# Side-chain replacements in an antibody Fv modelled against a DUF2383 domain-containing protein

Target, DUF2383 domain-containing protein: MDKNEALIQEVYKNTKMGGDSIIDLIDRANDPKFRSEMTSELESYRRFSEEASRRLQERGLKPTELTATAKMGAKLGMAFNTLLDTTTSHLAELMINGATMGIIDLEKKLNDGTYSCDAKNLAEDVLKFEKSTVERLGEFL

Starting Fv, numbered sequentially along each chain: VH: QVQLVQSGAEVKKPGASVKVSCKASGYTFTRRSIHWVRQAPGQGLEYMGWIDPNRDETNYAQKFQGRVTMTRDTSISTVYMEVRRLRSDDTAVYYCATTSTLNLVWGQGTLVTVSS VL: DIVMTQSPSSLSASVGDRVTITCRASQNIREYVHWYQHEPGKAPKLLIYAAFILTGGVTSRFSGSGSGTDFTLTISTLQPEDFATYYCLQTVGQINTFGGGTKVDIK

The predicted pose of the binder on its target:
């Protein structure tokens, strides 16, 4: 697999996982301002994953779906972390942790190789979005 | 050790109010929510609602909406749960709880008896 | 609020029996159901979370299944320490709700 295609696949997985995590949490959010932030972030994650998917399809590729093990692990983590505590502060903490993991994964991928401007710019746009998400969520802690 | 200590038993008449306290220790009070659960004699556990002491955010089960108020005093790491317009079917042991590890840490319980 | 209808409300069983307890949610709660064991005088103990995941340190005699609205807790071979009251709990809504409980008695 081309390194650029691998980076675009990583962007897809990262942003798809982010969006799916918000879908799992949004029904538990009580605060209207926090729900509005969650909705805005979900829309942004969807736009990024759709863009990544489109670029893969233009290259004759399909987005790599998360493995059954990875999907199960994410569901388990979410269910465990929300056993009783679905307060705004706790949900914000979960979202910050998820965004931070996404930042780390993308930074490691970008540092692991040299990429075309197009692929790198997409990944860096996601990084900017995730970093700003961490900052905006801070007020809900 | 995470610990929740509740106020003592109370006897009330129908129509009165009761306010139960729950003092937390062994953790940073504002980092964990406090949940209220009651158990009527011979009945199962009934979830009442929660308070986030950091944001003073509350949420109540529909059955208790309008009759229950939860407040907190962060200076003494204490939450309060008040039930107004008591009825005989409000007779129960009332528990505060918080999370620790994979389970609940429970207060010792407060028996509230409502009798005419 | 999401209603959890738990059945049976009580049952009598012998050591060695297979025990099955069910909960039905009033709406789709995906896998966000958790099973607790409650012995008088003790804190409730989490057995199963996310419908089917065994909590660390819990014996494999306990298993859970289900998704959506219908969920089952199974005790494969009942032991003396398993006589207790069992509760399902949902954590999808903004307010958690317990099932009514199932008391498992000797005999």
């Amino acid at each position: 697999m081309d390194k650029n295609e691998a980076l675009i696949q990583e962007v897809y997985k990262n942003t798809k996982m982010g969006g799916d995590s918000i879908i799992d949490l949004i029904d538990r959010a009580n605060d209207p301002k926090f729900r509005s932030e969650m909705t805005s972030e979900l829309e942004s994650y969807r736009r990024f994953s759709e863009e990544a998917s489109r670029r893969l399809q233009e290259r004759g590729l399909k987005p790599t779906e998360l493995t059954a093990t990875a999907k199960m692990g994410a569901k388990l983590g979410m269910a465990f972390n929300t056993l009783l505590d679905t307060t705004t502060s706790h949900l914000a903490e979960l979202m910050i942790n998820g965004a931070t993991m996404g930042i780390i994964d993308l930074e490691k991928k970008l540092n692991d190789g040299t990429y075309s401007c197009d692929a790198k710019n997409l990944a860096e746009d996601v990084l900017k979005f995730e970093k700003s998400t961490v900052e905006r969520l801070g007020e809900f802690l | 050790q995470v610990q929740l200590v509740q106020s003592g038993a109370e006897v009330k008449k129908p129509g009165a109010s009761v306010k139960v306290s729950c003092k937390a220790s062994g953790y940073t009070f504002t980092r964990r929510s406090i949940h209220w659960v009651r158990q009527a004699p011979g009945q199962g556990l009934e979830y009442m609602g929660w308070i986030d002491p950091n944001r003073d955010e509350t949420n109540y089960a529909q059955k208790f909406q309008g009759r229950v108020t939860m407040t907190r005093d962060t200076s003494i790491s204490t939450v309060y749960m008040e039930v107004r317009r008591l009825r005989s079917d409000d007779t129960a042991v009332y528990y505060c709880a918080t999370t620790s590890t994979l389970n609940l840490v429970w207060g010792q319980g407060t028996l509230v008896t409502v009798s005419s | 609020d999401i209603v959890m209808t738990q059945s049976p409300s009580s049952l009598s069983a012998s050591v060695g029996d297979r025990v099955t307890i069910t909960c039905r949610a009033s709406q789709n709660i995906r896998e966000y159901v958790h099973w607790y064991q409650h012995e008088p005088g003790k804190a409730p103990k989490l057995l199963i979370y996310a419908a089917f995941i065994l909590t660390g340190g819990v014996t494999s005699r306990f298993s859970g299944s289900g998704s959506g609205t219908d969920f089952t807790l199974t005790i494969s071979t009942l032991q003396p320490e398993d006589f207790a009251t069992y509760y399902c709990l949902q954590t999808v809504g903004q307010i958690n709700t317990f099932g009514g409980g199932t008391k498992v008695d000797i005999k």

Every structure and outcome below reflects how a structure prediction model saw the interface, and none was measured in a laboratory.

## The surface around target L83 and L84

VH L104M + VL H34R was predicted to bind worse than the starting design. Originally, VH L104 in CDR-H3 rested against target L84, and VL H34 in CDR-L1 against target L83. The variant could not be placed reliably, so its contacts were unknown. A long, charged arginine may have been hard to accommodate beside these leucines, although the methionine could also have contributed. The starting design remained the incumbent.

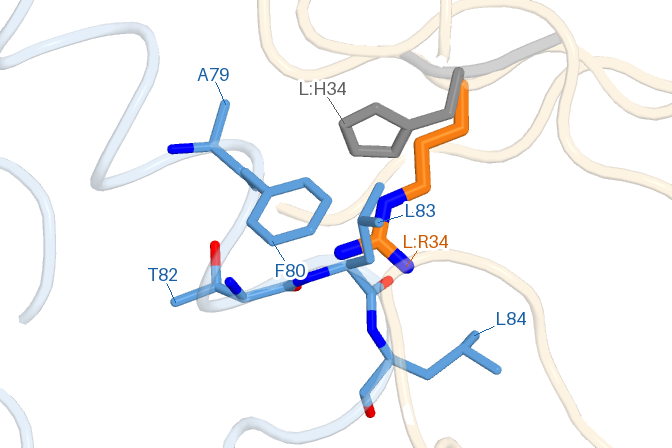
VL H34R is shown near target A79, F80, T82, L83 and L84, with the variant overlaid on the earlier pose (old side chain gray, new side chain orange, target residues blue). The close-ups each come from a single predicted structure, whose polar contacts are dashed; the text follows the consensus of the predictions, so the two can differ.

Predicted binding was also weaker for VH S33E + VH E57N + VL L89F + VL Q94I. In the incumbent, VH S33 in CDR-H1 hydrogen-bonded to target D85, and VH E57 in CDR-H2 to target T88. In CDR-L3, VL L89 grazed target L83 and L84, while VL Q94 lay along target R28 to N30 and bonded to the A29 backbone. No dependable pose emerged. Glutamate beside D85 might have been repelled, and isoleucine could not supply glutamine's side-chain hydrogen bond, but neither effect was isolated.

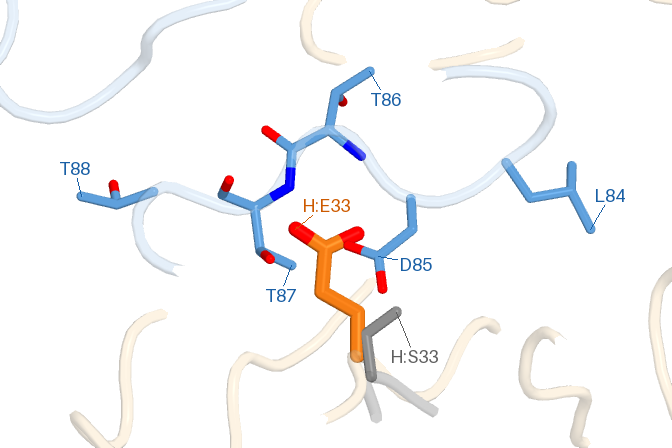
VH S33E is shown near target L84, D85, T86, T87 and T88, with the variant superimposed on the earlier pose.

## CDR-L2, CDR-H2 and their surroundings

VL F52Y + VL L89E was disfavored by the calculation. VL F52 in CDR-L2 had packed against target M72, and VL L89 had been at the edge of the target's leucine pair. Both replacements brought polar groups toward nonpolar surfaces, and the model found no convincing arrangement. The cost of shielding a glutamate from water near L83 and L84 was one possible cause.

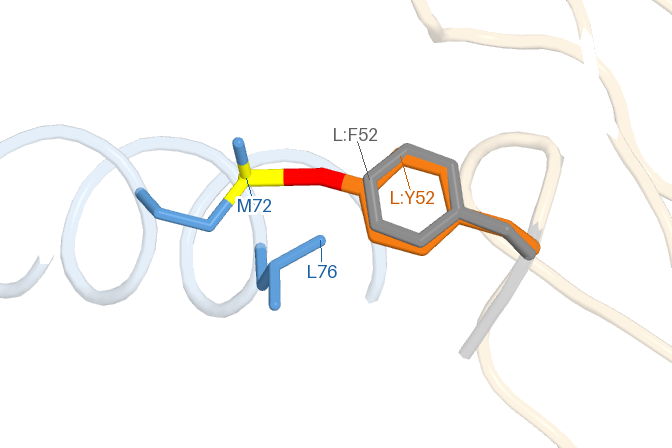
VL F52Y is shown with target M72 and L76.

VH E57L + VL F52V was expected to enhance affinity. VH E57 had hydrogen-bonded to the side chain and backbone of target T88, whereas leucine lay against target N30 and D31. Removing a negative charge near D31 while supplying a packing surface may have helped. VL V52 gave up the contact with target M72 and found no consistent partner, suggesting that this contact was dispensable.

Elsewhere, VH S33 gained hydrogen bonding to target T86, and VH R31 to target S89. VH W50 left target T87, and the bonds from VH N54 to target L141 and from VH N59 to target N30 disappeared. The variant became the incumbent, carrying both replacements forward.

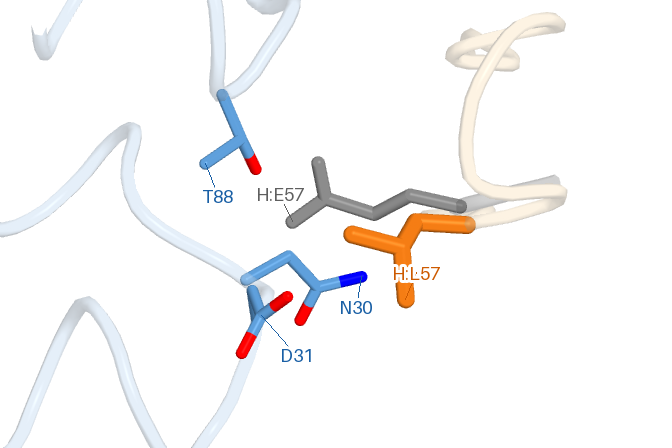
VH E57L is shown with target N30, D31 and T88, with the old binder overlaid on the new pose.

## Contacts near target F80, D24 and R28

For VL Y49F + VL G93A, predicted binding was much weaker. The framework residue VL Y49 had packed against target F80, and the backbone of VL G93 in CDR-L3 had hydrogen-bonded to target R28. Despite the small chemical changes, the complex could not be modelled with confidence. Phenylalanine kept the aromatic ring and alanine kept the backbone groups, so the old contacts offered no direct explanation. A need for the tyrosine hydroxyl, or for glycine's compactness and flexibility, was possible.

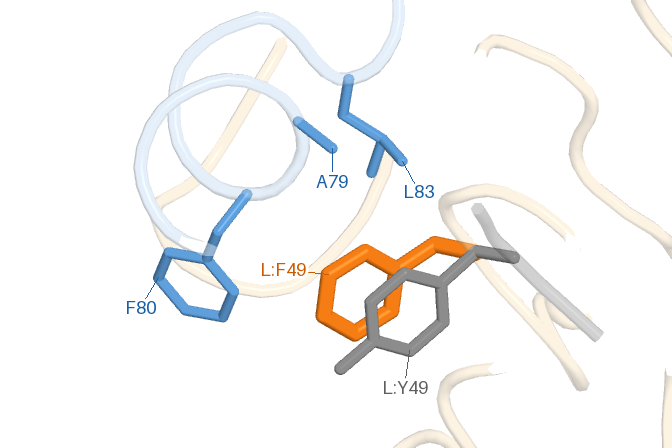
VL Y49F is shown with target A79, F80 and L83.

VL R30N + VL Y49M was predicted to impair binding severely. VL R30 in CDR-L1 had formed a salt bridge with target D24, although it also lay near the like charge of target K75. Asparagine removed both the charge and the reach needed for that bridge, while methionine removed the ring that had met target F80. Either loss could have accounted for the uncertain pose.

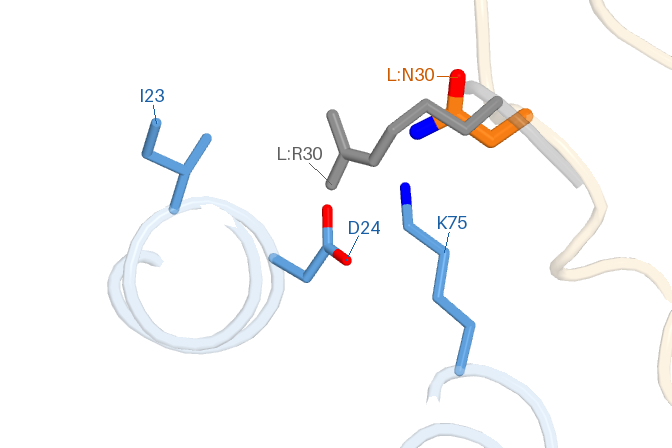
VL R30N is shown with target I23, D24 and K75.

## Charged contacts and the heavy-chain loops

The calculation strongly disfavored VH R31K + VH R55K + VH L102P + VL E31D. VH R31 had bonded to target S89. VH R55 in CDR-H2 had formed a salt bridge with target D31, packed against target T88 and F140, and bonded to the F140 backbone. VL E31 had paired with target K75, while VH L102 only brushed target F80. The variant had no reliable placement. All charges were preserved, but lysine lacks arginine's flat, multi-donor end group and aspartate is shorter than glutamate. Proline might also have distorted CDR-H3.

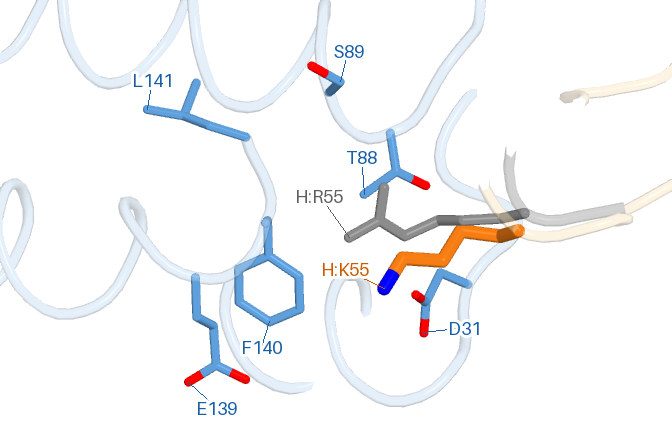
VH R55K is shown with target D31, T88, S89, E139, F140 and L141.

VH L57F + VH T99I + VH N103G + VL Y32L was predicted to bind far worse. VH L57 had rested on target N30 and D31. In CDR-H3, VH T99 had fitted against target N81, L84 and D85, and VH N103 had skimmed target F80. VL Y32 in CDR-L1 had hydrogen-bonded to target D24 and packed against both it and target L83. With no trustworthy pose, crowding at VH 57 or 99, a loosened CDR-H3 and loss of the tyrosine's dual role all remained possible causes.

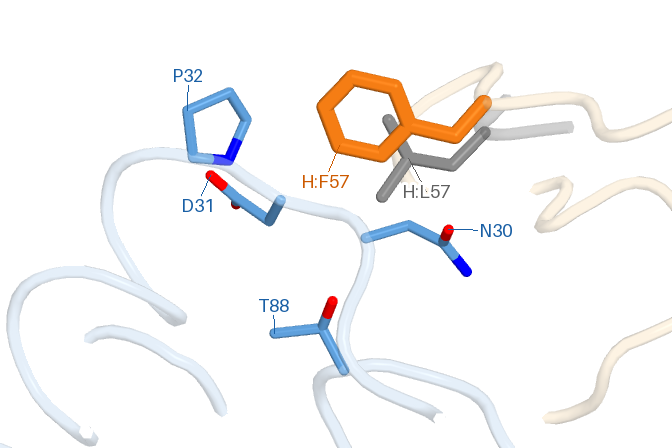
VH L57F is shown with target N30, D31, P32 and T88.

A large reduction in affinity was expected for VL R30F + VL G93I. Phenylalanine could not reproduce the salt bridge from VL R30 to target D24, and isoleucine added branched bulk where the VL G93 backbone had bonded to target R28. The binding arrangement was unresolved. Both positions had now appeared in different unfavorable combinations, although neither had been changed alone.

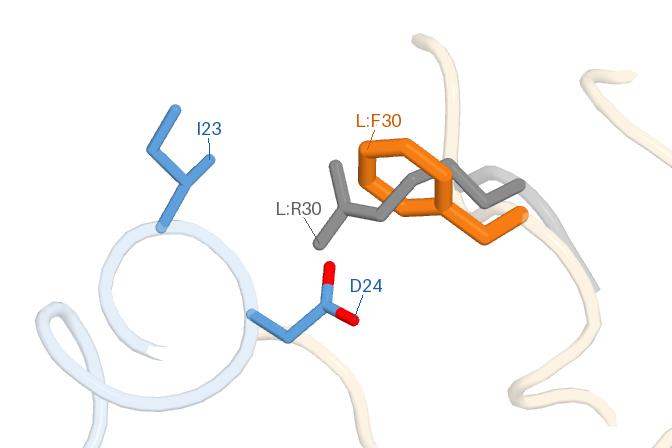
VL R30F is shown near target I23 and D24, with the variant overlaid on the earlier pose.

VH S33D + VH S100D was predicted to impair binding greatly. VH S33 had packed against target T86 and bonded to its side chain and backbone, while VH S100 in CDR-H3 made only slight contact with target N81. No credible complex was obtained. As with the earlier glutamate at VH 33, acidic side chains may have been unwelcome near target D85, where serine offered a small, neutral hydrogen-bond donor.

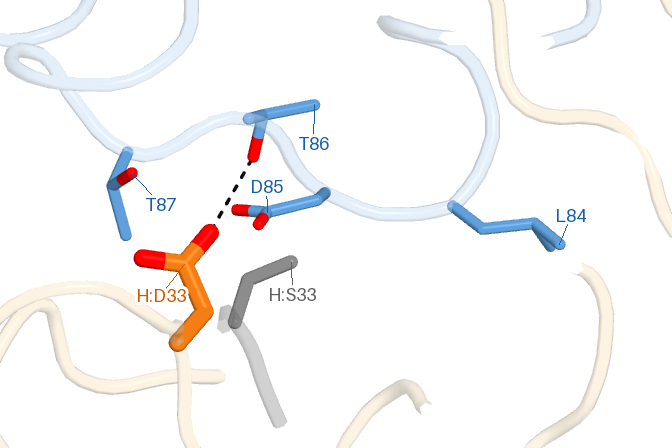
VH S33D is shown with target L84, D85, T86 and T87.

## The target's C-terminus and the loop around D85

VH N54K + VL L89M was predicted to improve binding. Neither original residue had a persistent target contact in the incumbent. VH K54 in CDR-H2 hydrogen-bonded to the backbone of target L141, the last residue of the modelled chain, where a long, positive side chain plausibly suited the terminal carboxylate. VL M89 lightly contacted target L84, and may have fitted more easily than the rigid phenylalanine or charged glutamate tried there.

VH W50 returned to target T87, VH N59 again bonded to target N30, and VH R55 gained a bond to target S89. Hydrogen bonding from VH R31 to target S89 and from VH S33 to target T86 was lost. Both replacements passed into the new incumbent, their separate contributions unknown.

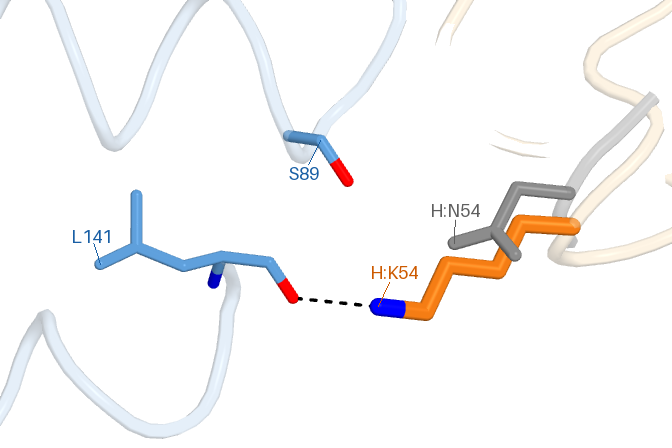
VH N54K is shown with target S89 and L141.

With VH R32K + VL G93M, predicted binding was far weaker. VH R32 in CDR-H1 had packed against and hydrogen-bonded to target H90, whereas lysine made only marginal contact with target D85 and T87. VL G93 had by then only grazed target R28; methionine packed against target D27 and bonded to R28 through its backbone. VH D52 gained a bond to the target T88 backbone, but VH W50 left target T87 and VL Q94 lost its bond to the target D27 backbone. Leaving VH 32 without a firm partner or straining CDR-L3 might have mattered, though this mixed exchange did not readily explain so large a decline.

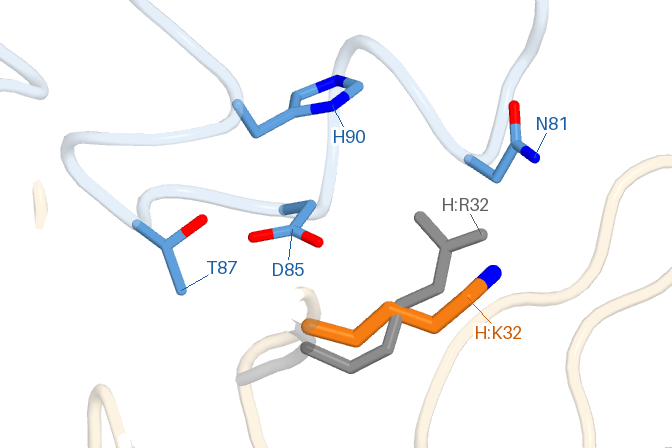
VH R32K is shown with target N81, D85, T87 and H90.

## Contacts near target N30 and T87

VH N59L + VL G93E was expected to reduce affinity sharply. VH N59 in CDR-H2 had packed against target N30 and made a hydrogen bond that leucine could not supply. Glutamate at VL 93 might have paired with nearby target R28, but could also have been repelled by target D27 or restricted the loop. The modelled placement was too uncertain to distinguish these possibilities.

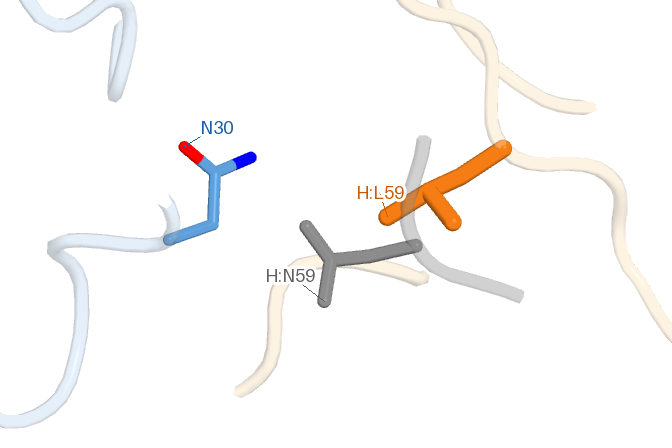
VH N59L is shown with target N30.

VH R31Y + VH D52E was heavily disfavored by the calculation. VH R31 had been in glancing contact with target D85 and H90, and VH D52 in CDR-H2 had packed against target T87. The variant yielded no well-defined pose. A longer acid might have crowded T87, and tyrosine removed a positive charge near D85, but the sparse original contacts left the cause unclear.

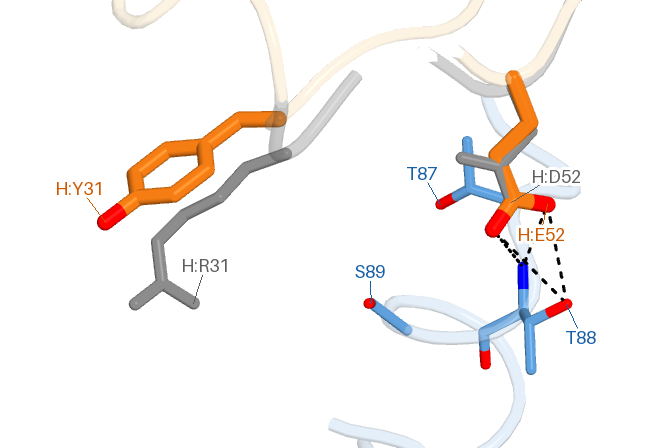
VH D52E and VH R31Y are shown with target T87, T88 and S89.

VH R32H + VH T99A + VH L102I + VL Q94S was predicted to bind better. VH 32 exchanged its contacts with target H90 for a histidine hydrogen bond to target D85. VH A99 packed against target L84 and D85, where threonine had met only L84. VH L102 had brushed target L84, whereas the VH I102 backbone bonded to target T82. VL S94 barely reached target D27 and R28, giving up glutamine's packing on R28 and its bonds to the target D27 and A29 backbones.

VH S33 regained packing and hydrogen bonding with target T86, while VH W50 left target T87 and VH N59 left target N30. Smaller side chains may have let the target's T82 to T86 stretch settle closer to VH, although no single replacement could be credited. The incumbent took on all four.

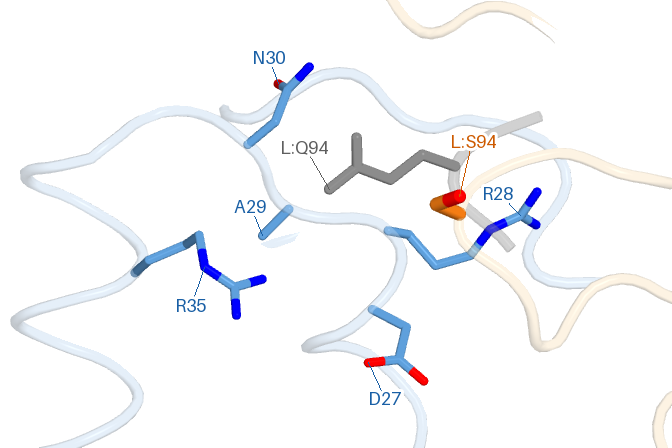
VL Q94S is shown with target D27, R28, A29, N30 and R35.

VH H32Y + VH L57E was predicted to bind much worse. Tyrosine lost the histidine's bond to target D85 and only skirted that residue and target N81. The restored VH E57 bonded to target T88 again, in place of leucine's packing on target N30 and D31. The pose shifted: VH H35, W50 and A99 gained packing on target L84, T87 and N81, respectively, but VH S33 lost its hold on target T86. The added contacts apparently did not offset the losses, and the incumbent was kept.

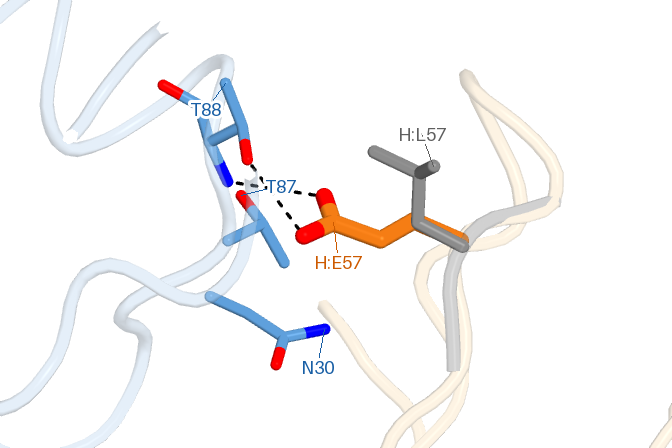
VH L57E is shown with target N30, T87 and T88, with the old binder superimposed on the new pose.

## The assembled interface

The best design carried VH R32H + N54K + E57L + T99A + L102I and VL F52V + L89M + Q94S. Its interface was modelled with confidence, and it was predicted to bind far better than the starting Fv.

Final sequence: VH: QVQLVQSGAEVKKPGASVKVSCKASGYTFTRHSIHWVRQAPGQGLEYMGWIDPKRDLTNYAQKFQGRVTMTRDTSISTVYMEVRRLRSDDTAVYYCATASTINLVWGQGTLVTVSS VL: DIVMTQSPSSLSASVGDRVTITCRASQNIREYVHWYQHEPGKAPKLLIYAAVILTGGVTSRFSGSGSGTDFTLTISTLQPEDFATYYCMQTVGSINTFGGGTKVDIK

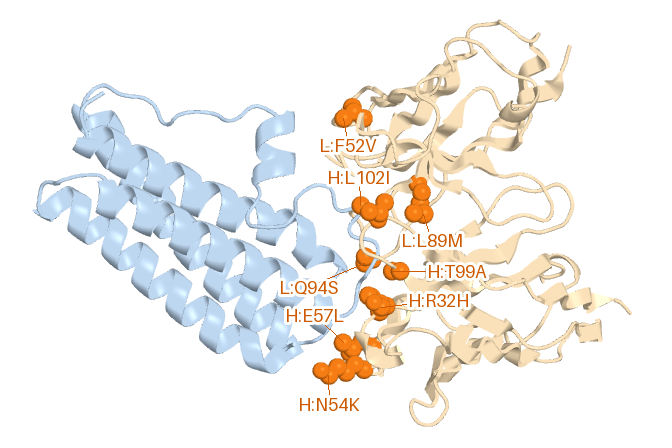
The whole final complex is shown with the target in pale blue, the binder in pale orange and the side chains that differ from the start as orange spheres.

Because replacements always came in groups, the preferences at single positions were inferences. At the target's F80 to T88 loop, the predictions favored nonpolar packing bordered by neutral hydrogen-bonding groups. VH A99, VH L104 and VL T91 covered target L84, and VL Y49 met target F80. VH H32 and S33 bonded to target D85, with S33 also engaging T86. VH H35, VL H34 and the VH I102 backbone added hydrogen bonds along the loop, and VH D52 lay against target T87.

Around this center, the predictions favored long, positive side chains: VL R30 for target D24, VH R55 for target D31 and F140, and VH K54 for the C-terminus. They also favored leucine at VH 57 against target N30 and D31, tyrosine at VL 32 between target D24 and L83, and glycine at VL 93 beside target R28. Packing on target M72 and a long side chain at VL 94 appeared unnecessary.

The calculations argued against acids at VH 33 or 57, charge near the target's leucine pair, extra bulk at VH 99, any of the side chains tried at VL 93, and giving up VL R30 or Y49. Even chemically conservative replacements appeared in strongly disfavored variants, suggesting that this target demanded the appropriate reach and shape as well as matching charge.